The target is 50S ribosomal protein L7/L12 from Candidatus Andersenbacteria, possibly a single domain of it.

Target sequence: MAIDSRTFALIKQRLDEAERNIQFVRQTLDDNKEGESGGIELPETAAALEGERVVEGVFSGQNMIGNDGEEYPVPPNYASKSKLVEGDVLKLTIGTDGSFLYKQISPVERRRVVGTLVVDEDGAFGVKTPEKTFKLLLASVTFYRAQEGDEMTILLPVNGDAQWGAVENVIHH

Starting nanobody, numbered sequentially along the chain: QVQLQESGGGLVQAGGSLRLSCAASGSISSSTVMGWYRQAPGKQREFVAISKGDYEMYAGSVKGRFTISRDNAKNTVYLQMNSLEPEDTAVYYCNVRRGSDSYWGQGTQVTVSA

The two are predicted to dock like this:
């Protein structure tokens, strides 16, 4: 059965995209910075690839809200290991292969609060503090190998009504 | 999409043991979070245990009595429940998390008689 030229081009495009995704995952795994993703660093002298997109945005606790009005997923392990805080400004580079590279470019001023790890009925994790219960990324809980009832130090923005806390460390008994 | 089948529930006397199983459709990796929750009559559903790779977390009320384990080759998570008490009576739900997606089983009844 012959494949028409349009269908052939589409199949080839999908294969190329898959190959780039595999390479992205492999480089992320080989990254000595520890994380599922933090992105692939480009050489400092490299010009932007043709068709590459750059979006700046604000970390919302799980995602980046771009200045284009769109919401972009932030890899949970990156957010956890980088201790991203609501309001942090991120730069997202979207490669021609659809890959996402995040860099933190303007962190907000942080305050520290101590609280206790709790888990709600839907399996969501939080830190109970005298102020309120702040949400946590699951990746942060598993990275620190925390247990329900552990004491934790979380980072919050100094100003604003944050819903999410970034785990700084776990305080044992 | 992930489909979950729980089994192993039943009636047991206080002090007894029971092992729950939950088979998941599709591939399960060490990065997949699998867990158990329970809901007693008239109460909110509560956390029991989760597993991710070699990491395990337990609710305080079951720590030391319950053990979560998994067999990734069989796409199955287990909950070994020892030293059961009447307050452990509940419907037990399996949960699987992949990224932002959360999948729940139909539940299996565990009843612990005095």
């Amino acid at each position: 059965m012959a494949i028409d030229s349009r269908t052939f081009a589409l199949i080839k495009q999908r294969l190329d995209e898959a190959e780039r995704n595999i390479q992205f995952v492999r480089q992320t795994l080989d990254d000595n910075k520890e994380g599922e993703s933090g992105g692939i660093e480009l050489p400092e002298t490299a010009a932007a690839l043709e068709g590459e997109r750059v979006v700046e945005g604000v970390f919302s606790g799980q995602n980046m809200i771009g200045n284009d009005g769109e919401e972009y997923p932030v890899p949970p392990n990156y957010a956890s290991k980088s201790k991203l805080v609501e309001g942090d400004v991120l730069k997202l580079t979207i490669g021609t292969d659809g890959s996402f590279l995040y860099k933190q470019i303007s962190p907000v001023e942080r305050r520290r609060v101590v609280g206790t790890l709790v888990v709600d009925e839907d399996g969501a994790f939080g830190v109970k503090t005298p102020e309120k219960t702040f949400k946590l990324l699951l990746a942060s809980v598993t990275f620190y190998r925390a247990q329900e009832g552990d004491e934790m130090t979380i980072l919050l923005p100094v100003n604003g009504d944050a819903q999410w806390g970034a785990v700084e460390n776990v305080i044992h008994h | 999409q992930v489909q979950l089948q729980e089994s192993g529930g039943g009636l047991v006397q206080a002090g007894g043991s029971l092992r729950l199983s939950c088979a998941a459709s599709g591939s399960i990796s060490s990065s997949t979070v699998m867990g158990w929750y329970r809901q007693a009559p008239g109460k909110q559903r509560e956390f029991v245990a989760i597993s991710k790779g070699d990491y395990e977390m337990y609710a305080g009320s079951v720590k030391g009595r319950f053990t979560i384990s998994r067999d990734n080759a069989k796409n199955t998570v287990y909950l070994q429940m020892n030293s059961l008490e009447p307050e452990d009576t509940a419907v037990y739900y399996c949960n699987v998390r992949r990224g932002s997606d959360s999948y729940w089983g139909q539940g299996t009844q565990v009843t612990v008689s005095a």

All structures and binding outcomes described here came from computation, and none was measured.

## Trial 1: K52F

The first edit replaced K52, in the binder's CDR2, with phenylalanine. The starting design had no reliable placement on the target, so the lysine had no assignable contacts. With K52F, predicted binding went up sharply, and this design became the incumbent. F52 lay against L138 and T142 on a target helix. Leucine and the methyl group of threonine probably offered a better seat for a nonpolar ring than for a flexible, charged chain.

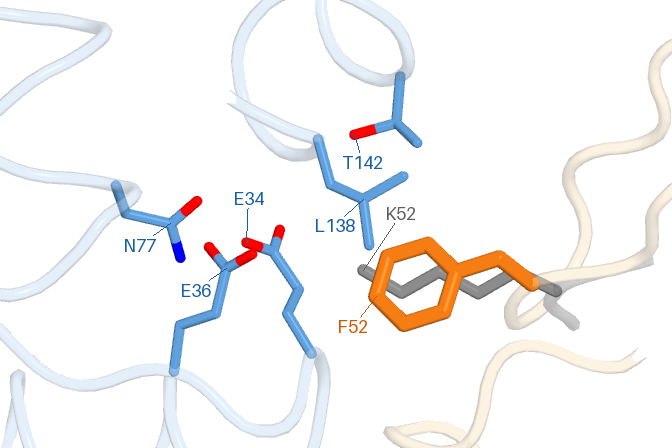
K52F near target L138 and T142, with the old side chain gray, the new one orange and target residues blue. These views use one predicted model apiece and draw its polar contacts as dashes; the text goes by what most predictions agree on, which may be fewer bonds.

## Trial 2: Y55L and R97K

Y55L changed a CDR2 tyrosine that touched target V141, T142, R145 and A146 and hydrogen-bonded to the A146 backbone. R97K changed a CDR3 arginine that rested on target G123 and bonded to its backbone. Following these edits, the binder was predicted to bind far more weakly, and it had no dependable pose. Leucine lacks the ring's flat face, and lysine keeps the charge without arginine's reach or planar hydrogen-bonding group. Either loss could have been responsible.

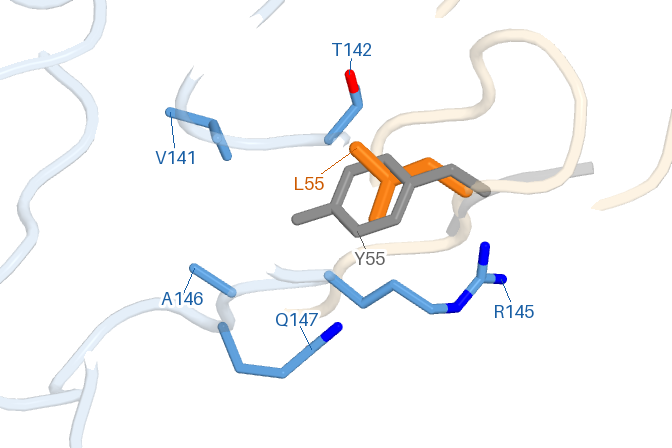
Y55L overlaid on the earlier pose, with target V141, T142, R145 and A146.

## Trial 3: M57Y

M57, in CDR2, nestled against target F125, Q147 and E148. Introduced into this binder, M57Y was a major setback for predicted binding. The variant could not be docked with confidence. Methionine can bend to fit between its neighbours, and a rigid, wider tyrosine probably could not.

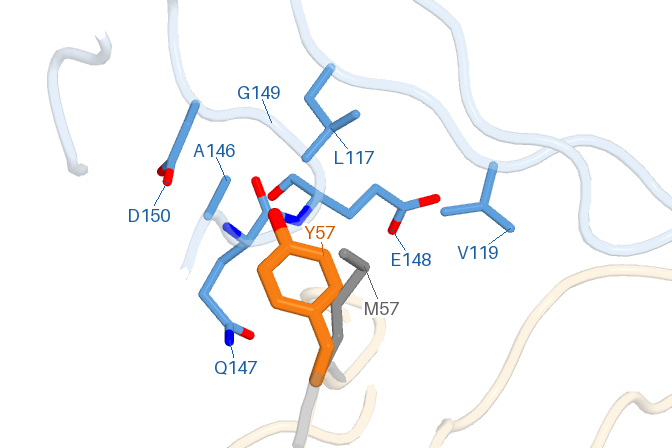
M57Y overlaid on the earlier pose, with target L117, V119, Q147 and E148.

## Trial 4: S30T and Y55E

S30T added a methyl group to a CDR1 serine that hydrogen-bonded to the backbone of target K33, while Y55E replaced the ring lying across target V141, T142, R145 and A146. In the presence of both, modelled binding appeared greatly diminished, with no settled pose. Glutamate might have paired with R145, but would also have put a charge against nonpolar surface. That seemed the likelier problem, although the threonine could not be cleared.

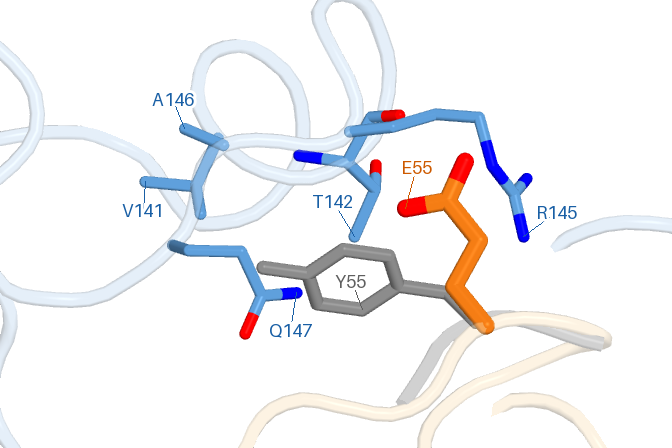
Y55E overlaid on the earlier pose, with target V141, T142, R145 and A146.

## Trial 5: F52N

F52N put a small amide in place of the binder's ring on target L138 and T142. When it was introduced into the incumbent, predicted binding declined steeply, and the pose became uncertain again. Asparagine was presumably too short and polar to cover that patch, with nothing else changed to compensate.

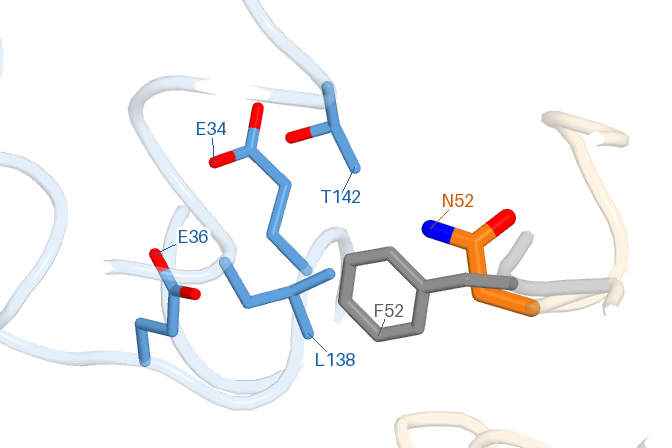
F52N overlaid on the earlier pose, with target L138 and T142.

## Trial 6: S102K

S102, in CDR3, made no consistent contact with the target. The takeaway for S102K was that computed binding deteriorated badly. K102 gained a hydrogen bond to the backbone of target D122, while the binder's framework Q44 lost its hydrogen bond and packing with target E121. The lysine may have shifted how the binder met this loop, though these contacts hardly explained so large a drop.

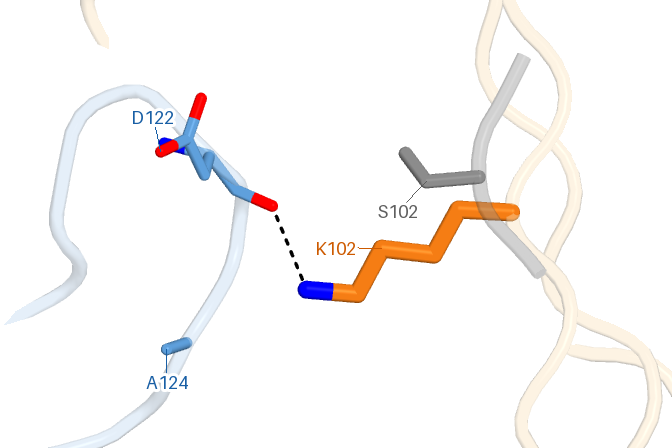
S102K with target D122 and A124.

## Trial 7: D54S

D54, in CDR2, held target R145 through both a salt bridge and a backbone hydrogen bond. On changing it to serine, predicted binding went down a long way. S54 kept the backbone bond but lost the salt bridge, which suggested that the charge pair was the valuable part of the interaction.

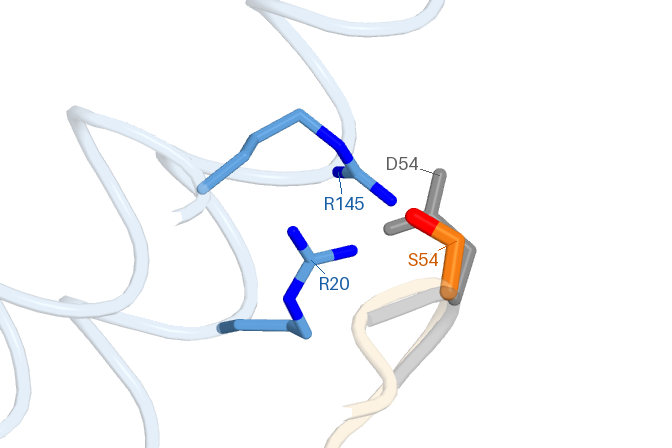
D54S with target R20 and R145, the old binder overlaid on the new pose.

## Trial 8: Y55H

Y55H changed only the binder's tyrosine on target V141, T142, R145 and A146. Following this edit, the binder was expected to bind much more weakly, and no convincing pose emerged. Aromaticity alone was evidently not enough. Histidine's smaller, more polar ring was probably a poor cover for the valine and the aliphatic stretch of the arginine.

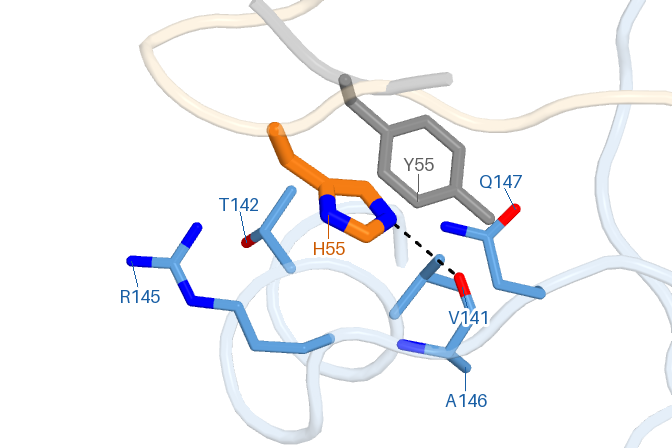
Y55H with target V141, T142, R145 and A146.

## Trial 9: E56R

E56, in CDR2, contacted target Q147 through a backbone hydrogen bond. The charge reversal E56R was a severe setback for modelled binding and left the binder without a trustworthy placement. Arginine could in principle make the same backbone bond, so the contacts did not explain the result. Altered electrostatics near target R145 was one possibility.

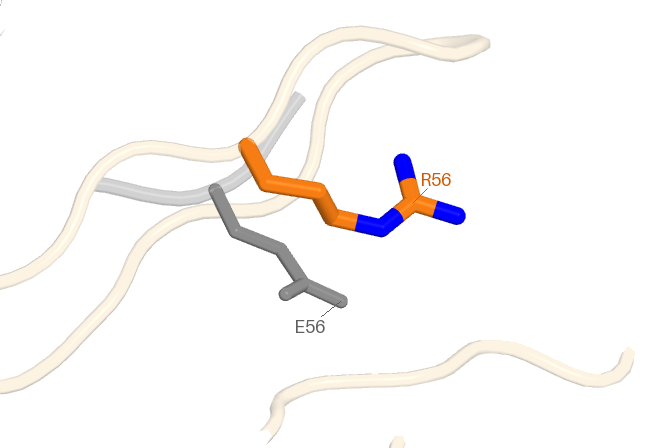
E56R, with no target residue close enough to be drawn.

## Trial 10: F52Y and Y55N

F52Y added a hydroxyl to the binder's ring on target L138 and T142, and Y55N removed the ring on target V141, T142, R145 and A146. With both present, predicted binding appeared heavily diminished, and the pose was unresolved. Given the histidine result, a small polar residue at 55 was a plausible cause, so this trial said little about tyrosine at 52.

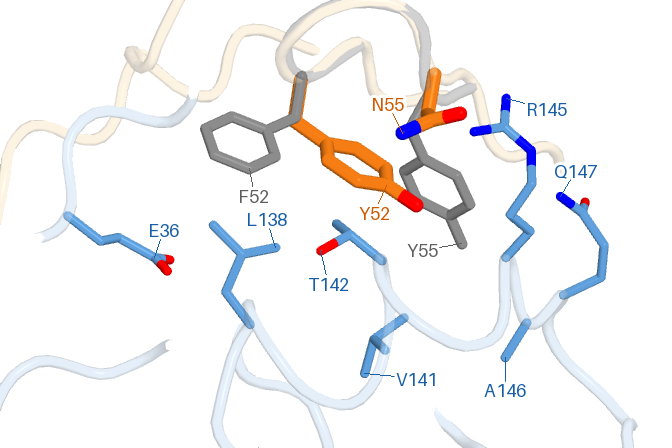
F52Y and Y55N overlaid on the earlier pose, with target L138, V141, T142 and R145.

## Trial 11: F52Q and Y55W

The same two binder rings changed again: F52, on target L138 and T142, became glutamine, and Y55, on target V141, T142, R145 and A146, became tryptophan. When this pair was introduced, predicted binding held about steady, and the incumbent was retained.

Q52 only grazed its two partners. W55 kept the A146 backbone bond and the packing on V141, T142 and R145, and it reached target F125. The binder's framework Y37 also picked up target E121. The larger ring may have offset thinner contact at 52, but neither edit was tried alone.

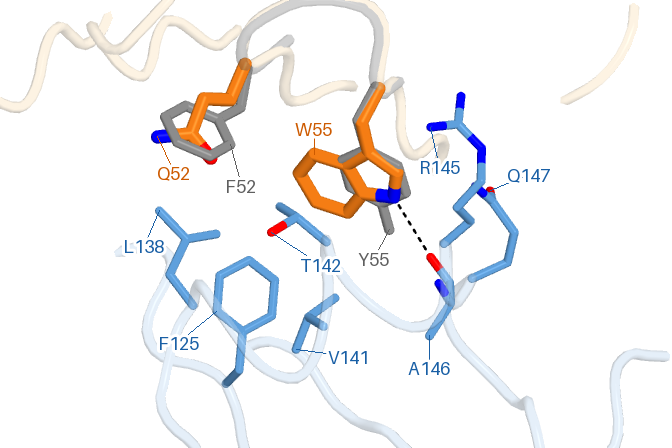
Y55W and F52Q with target F125, L138, V141, T142 and R145.

## Trial 12: Y55F

Y55F removed just the hydroxyl from the binder's tyrosine, which touched target V141, T142, R145 and A146 and bonded to the A146 backbone. Here the takeaway was that predicted binding improved, and this design became the incumbent.

F55 stayed on V141, T142 and R145 but gave up A146. The site seemed to value a sizeable hydrophobic ring more than the hydrogen bond, perhaps because that bond did not repay the cost of taking a hydroxyl out of water. Binder Q44 also let go of target E121, so that loss alone was unlikely to explain trial 6.

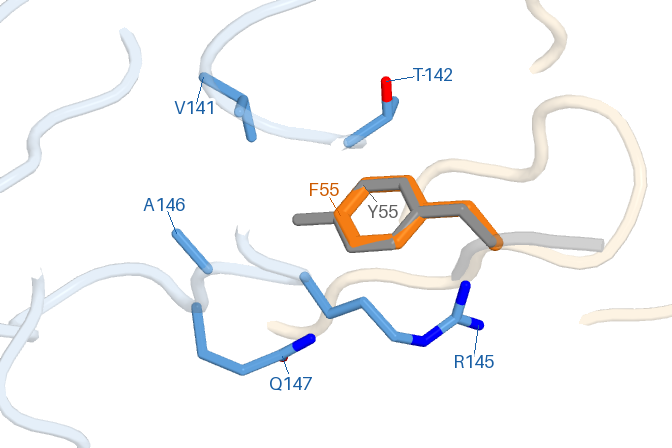
Y55F with target V141, T142, R145 and A146.

## Trial 13: S29P and F55T

S29P placed proline at a CDR1 position with no lasting target contact, and F55T replaced the ring on target V141, T142 and R145. Predicted binding went down drastically, and the binder had no credible pose. Threonine was probably too small to span those residues, although proline could also have distorted CDR1.

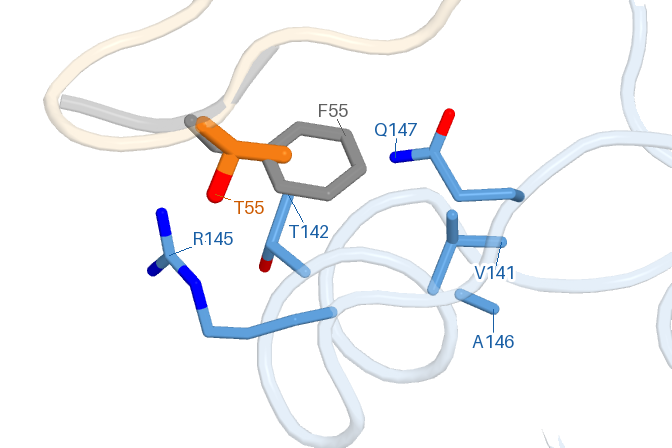
F55T overlaid on the earlier pose, with target V141, T142 and R145.

## Trial 14: S100D

S100, in CDR3, had no regular partner on the target. Following S100D, the binder was predicted to bind about as strongly as before, and the edit was not kept at this stage. D100 found no partner either, consistent with an exposed position that tolerated charge. Binder F55 picked up target A146, to no evident benefit.

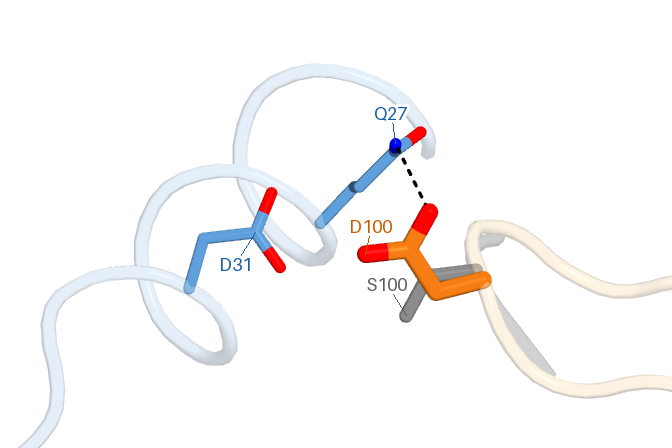
S100D with target Q27 and D31, the old binder overlaid on the new pose.

## Trial 15: G53E and S100D

S100D returned alongside G53E in CDR2, and neither original residue touched the target consistently. Together they were an improvement for predicted binding, and both were carried into the new incumbent.

Since S100D alone had been neutral, the gain pointed to G53E, either by itself or in combination. Neither new side chain made a stable target contact, so the contacts gave no explanation. Replacing glycine may have stiffened the loop carrying binder F52, D54 and F55.

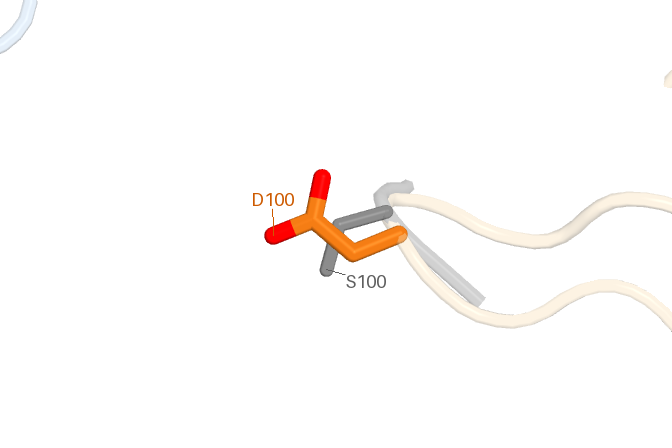
S100D, with no target residue close enough to be drawn.

## Trial 16: R97V

R97V shortened the CDR3 arginine that lay on target G123 and hydrogen-bonded to its backbone. In its presence, computed binding appeared much diminished. V97 no longer held any target contact. Glycine leaves its backbone accessible, but using it here probably required a long side chain with a hydrogen-bond donor, and valine offered neither length nor donor.

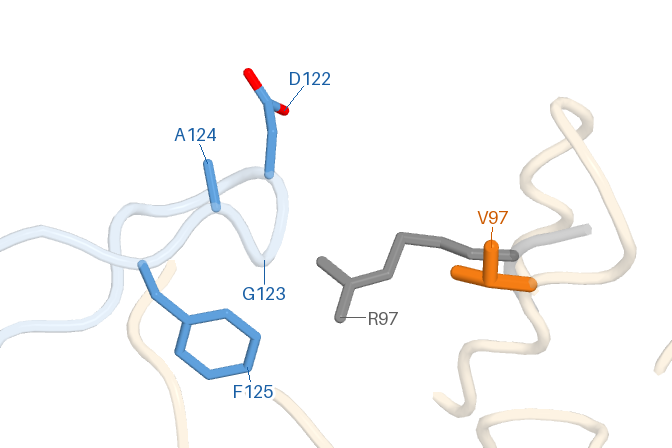
R97V with target D122, G123, A124 and F125.

## Trial 17: I50E and M57E

Binder I50, in CDR2, leaned on target F125, and M57 touched target F125, Q147 and E148. When I50E and M57E were introduced into the incumbent, predicted binding declined sharply, and no reliable pose remained. The edits would have placed two carboxylates against a phenyl ring, one of them also beside the acidic E148. Both looked unfavorable, but their effects could not be separated.

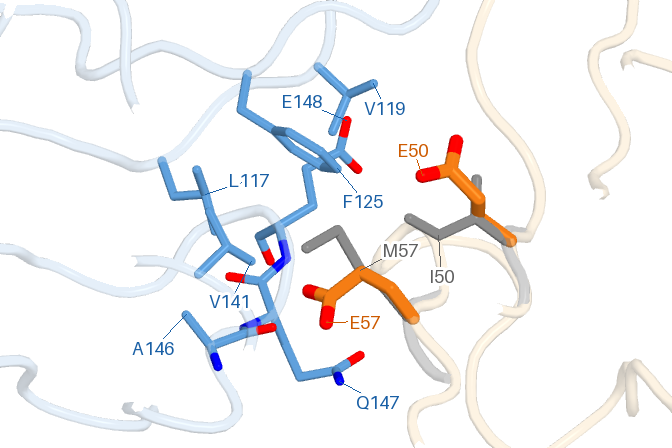
M57E and I50E overlaid on the earlier pose, with target V119, F125, Q147 and E148.

## Trial 18: I50W

I50W enlarged the binder's isoleucine on target F125 while keeping it hydrophobic. The upshot was that modelled binding deteriorated greatly, and the incumbent stood. W50 still touched F125 and also reached target L138, so the loss was not a matter of missing contacts. The indole may have crowded the space beside binder F52, which already lay on L138.

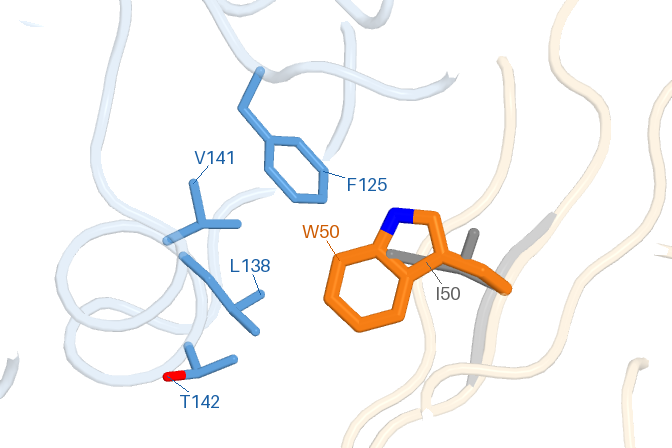
I50W with target F125, L138, V141 and T142, the old binder overlaid on the new pose.

## What the target wants from a binder

The best design was that of trial 15, carrying K52F, G53E, Y55F and S100D. Its predicted binding was far better than that of the start, although the modelled interface was only moderately confident.

Final sequence: QVQLQESGGGLVQAGGSLRLSCAASGSISSSTVMGWYRQAPGKQREFVAISFEDFEMYAGSVKGRFTISRDNAKNTVYLQMNSLEPEDTAVYYCNVRRGDDSYWGQGTQVTVSA

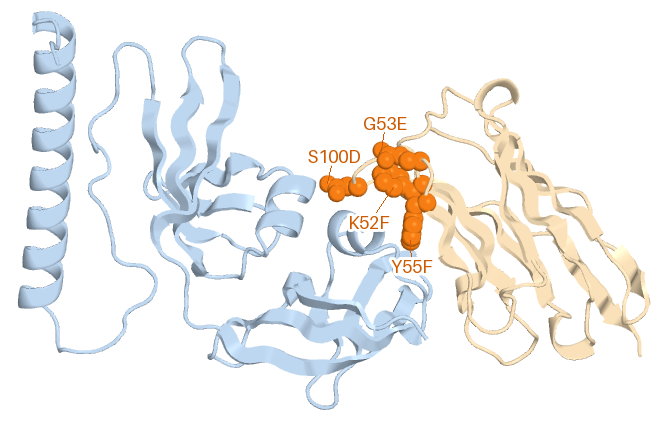
The final complex, with the target pale blue, the binder pale orange and side chains that differ from the start as orange spheres.

CDR2 carried most of the interface. The predictions favored phenylalanine at binder positions 52 and 55, covering target L138, V141, T142 and R145, with an aspartate at 54 to pair with R145. Tyrosine served less well at 55, and tryptophan was tolerated there alongside Q52. Around target F125, they favored moderately sized hydrophobic side chains, I50 and M57.

Polar contacts flanked this core. Binder E56 and Y58 made backbone hydrogen bonds to target Q147, as did binder G60 to target E148, while binder R97 reached the backbone of target G123. The framework contributed too, though it was never edited: in the final model, its Y37, Q44, R45 and W104 met target E121 to G123, and its F47 lay on target V119 and E148. Acidic residues were accommodated at binder positions 53 and 100, outside the direct contacts.

The predictions argued against small or strongly polar residues at binder position 55, lysine or asparagine at 52, and bulky rings or paired acids at 50 and 57. They also disfavored removing the charge at 54, shortening R97, and introducing a positive charge at 56 or 102. An added contact was no guarantee of better predicted binding; what the models rewarded was well-fitted hydrophobic packing with the salt bridge to target R145 intact.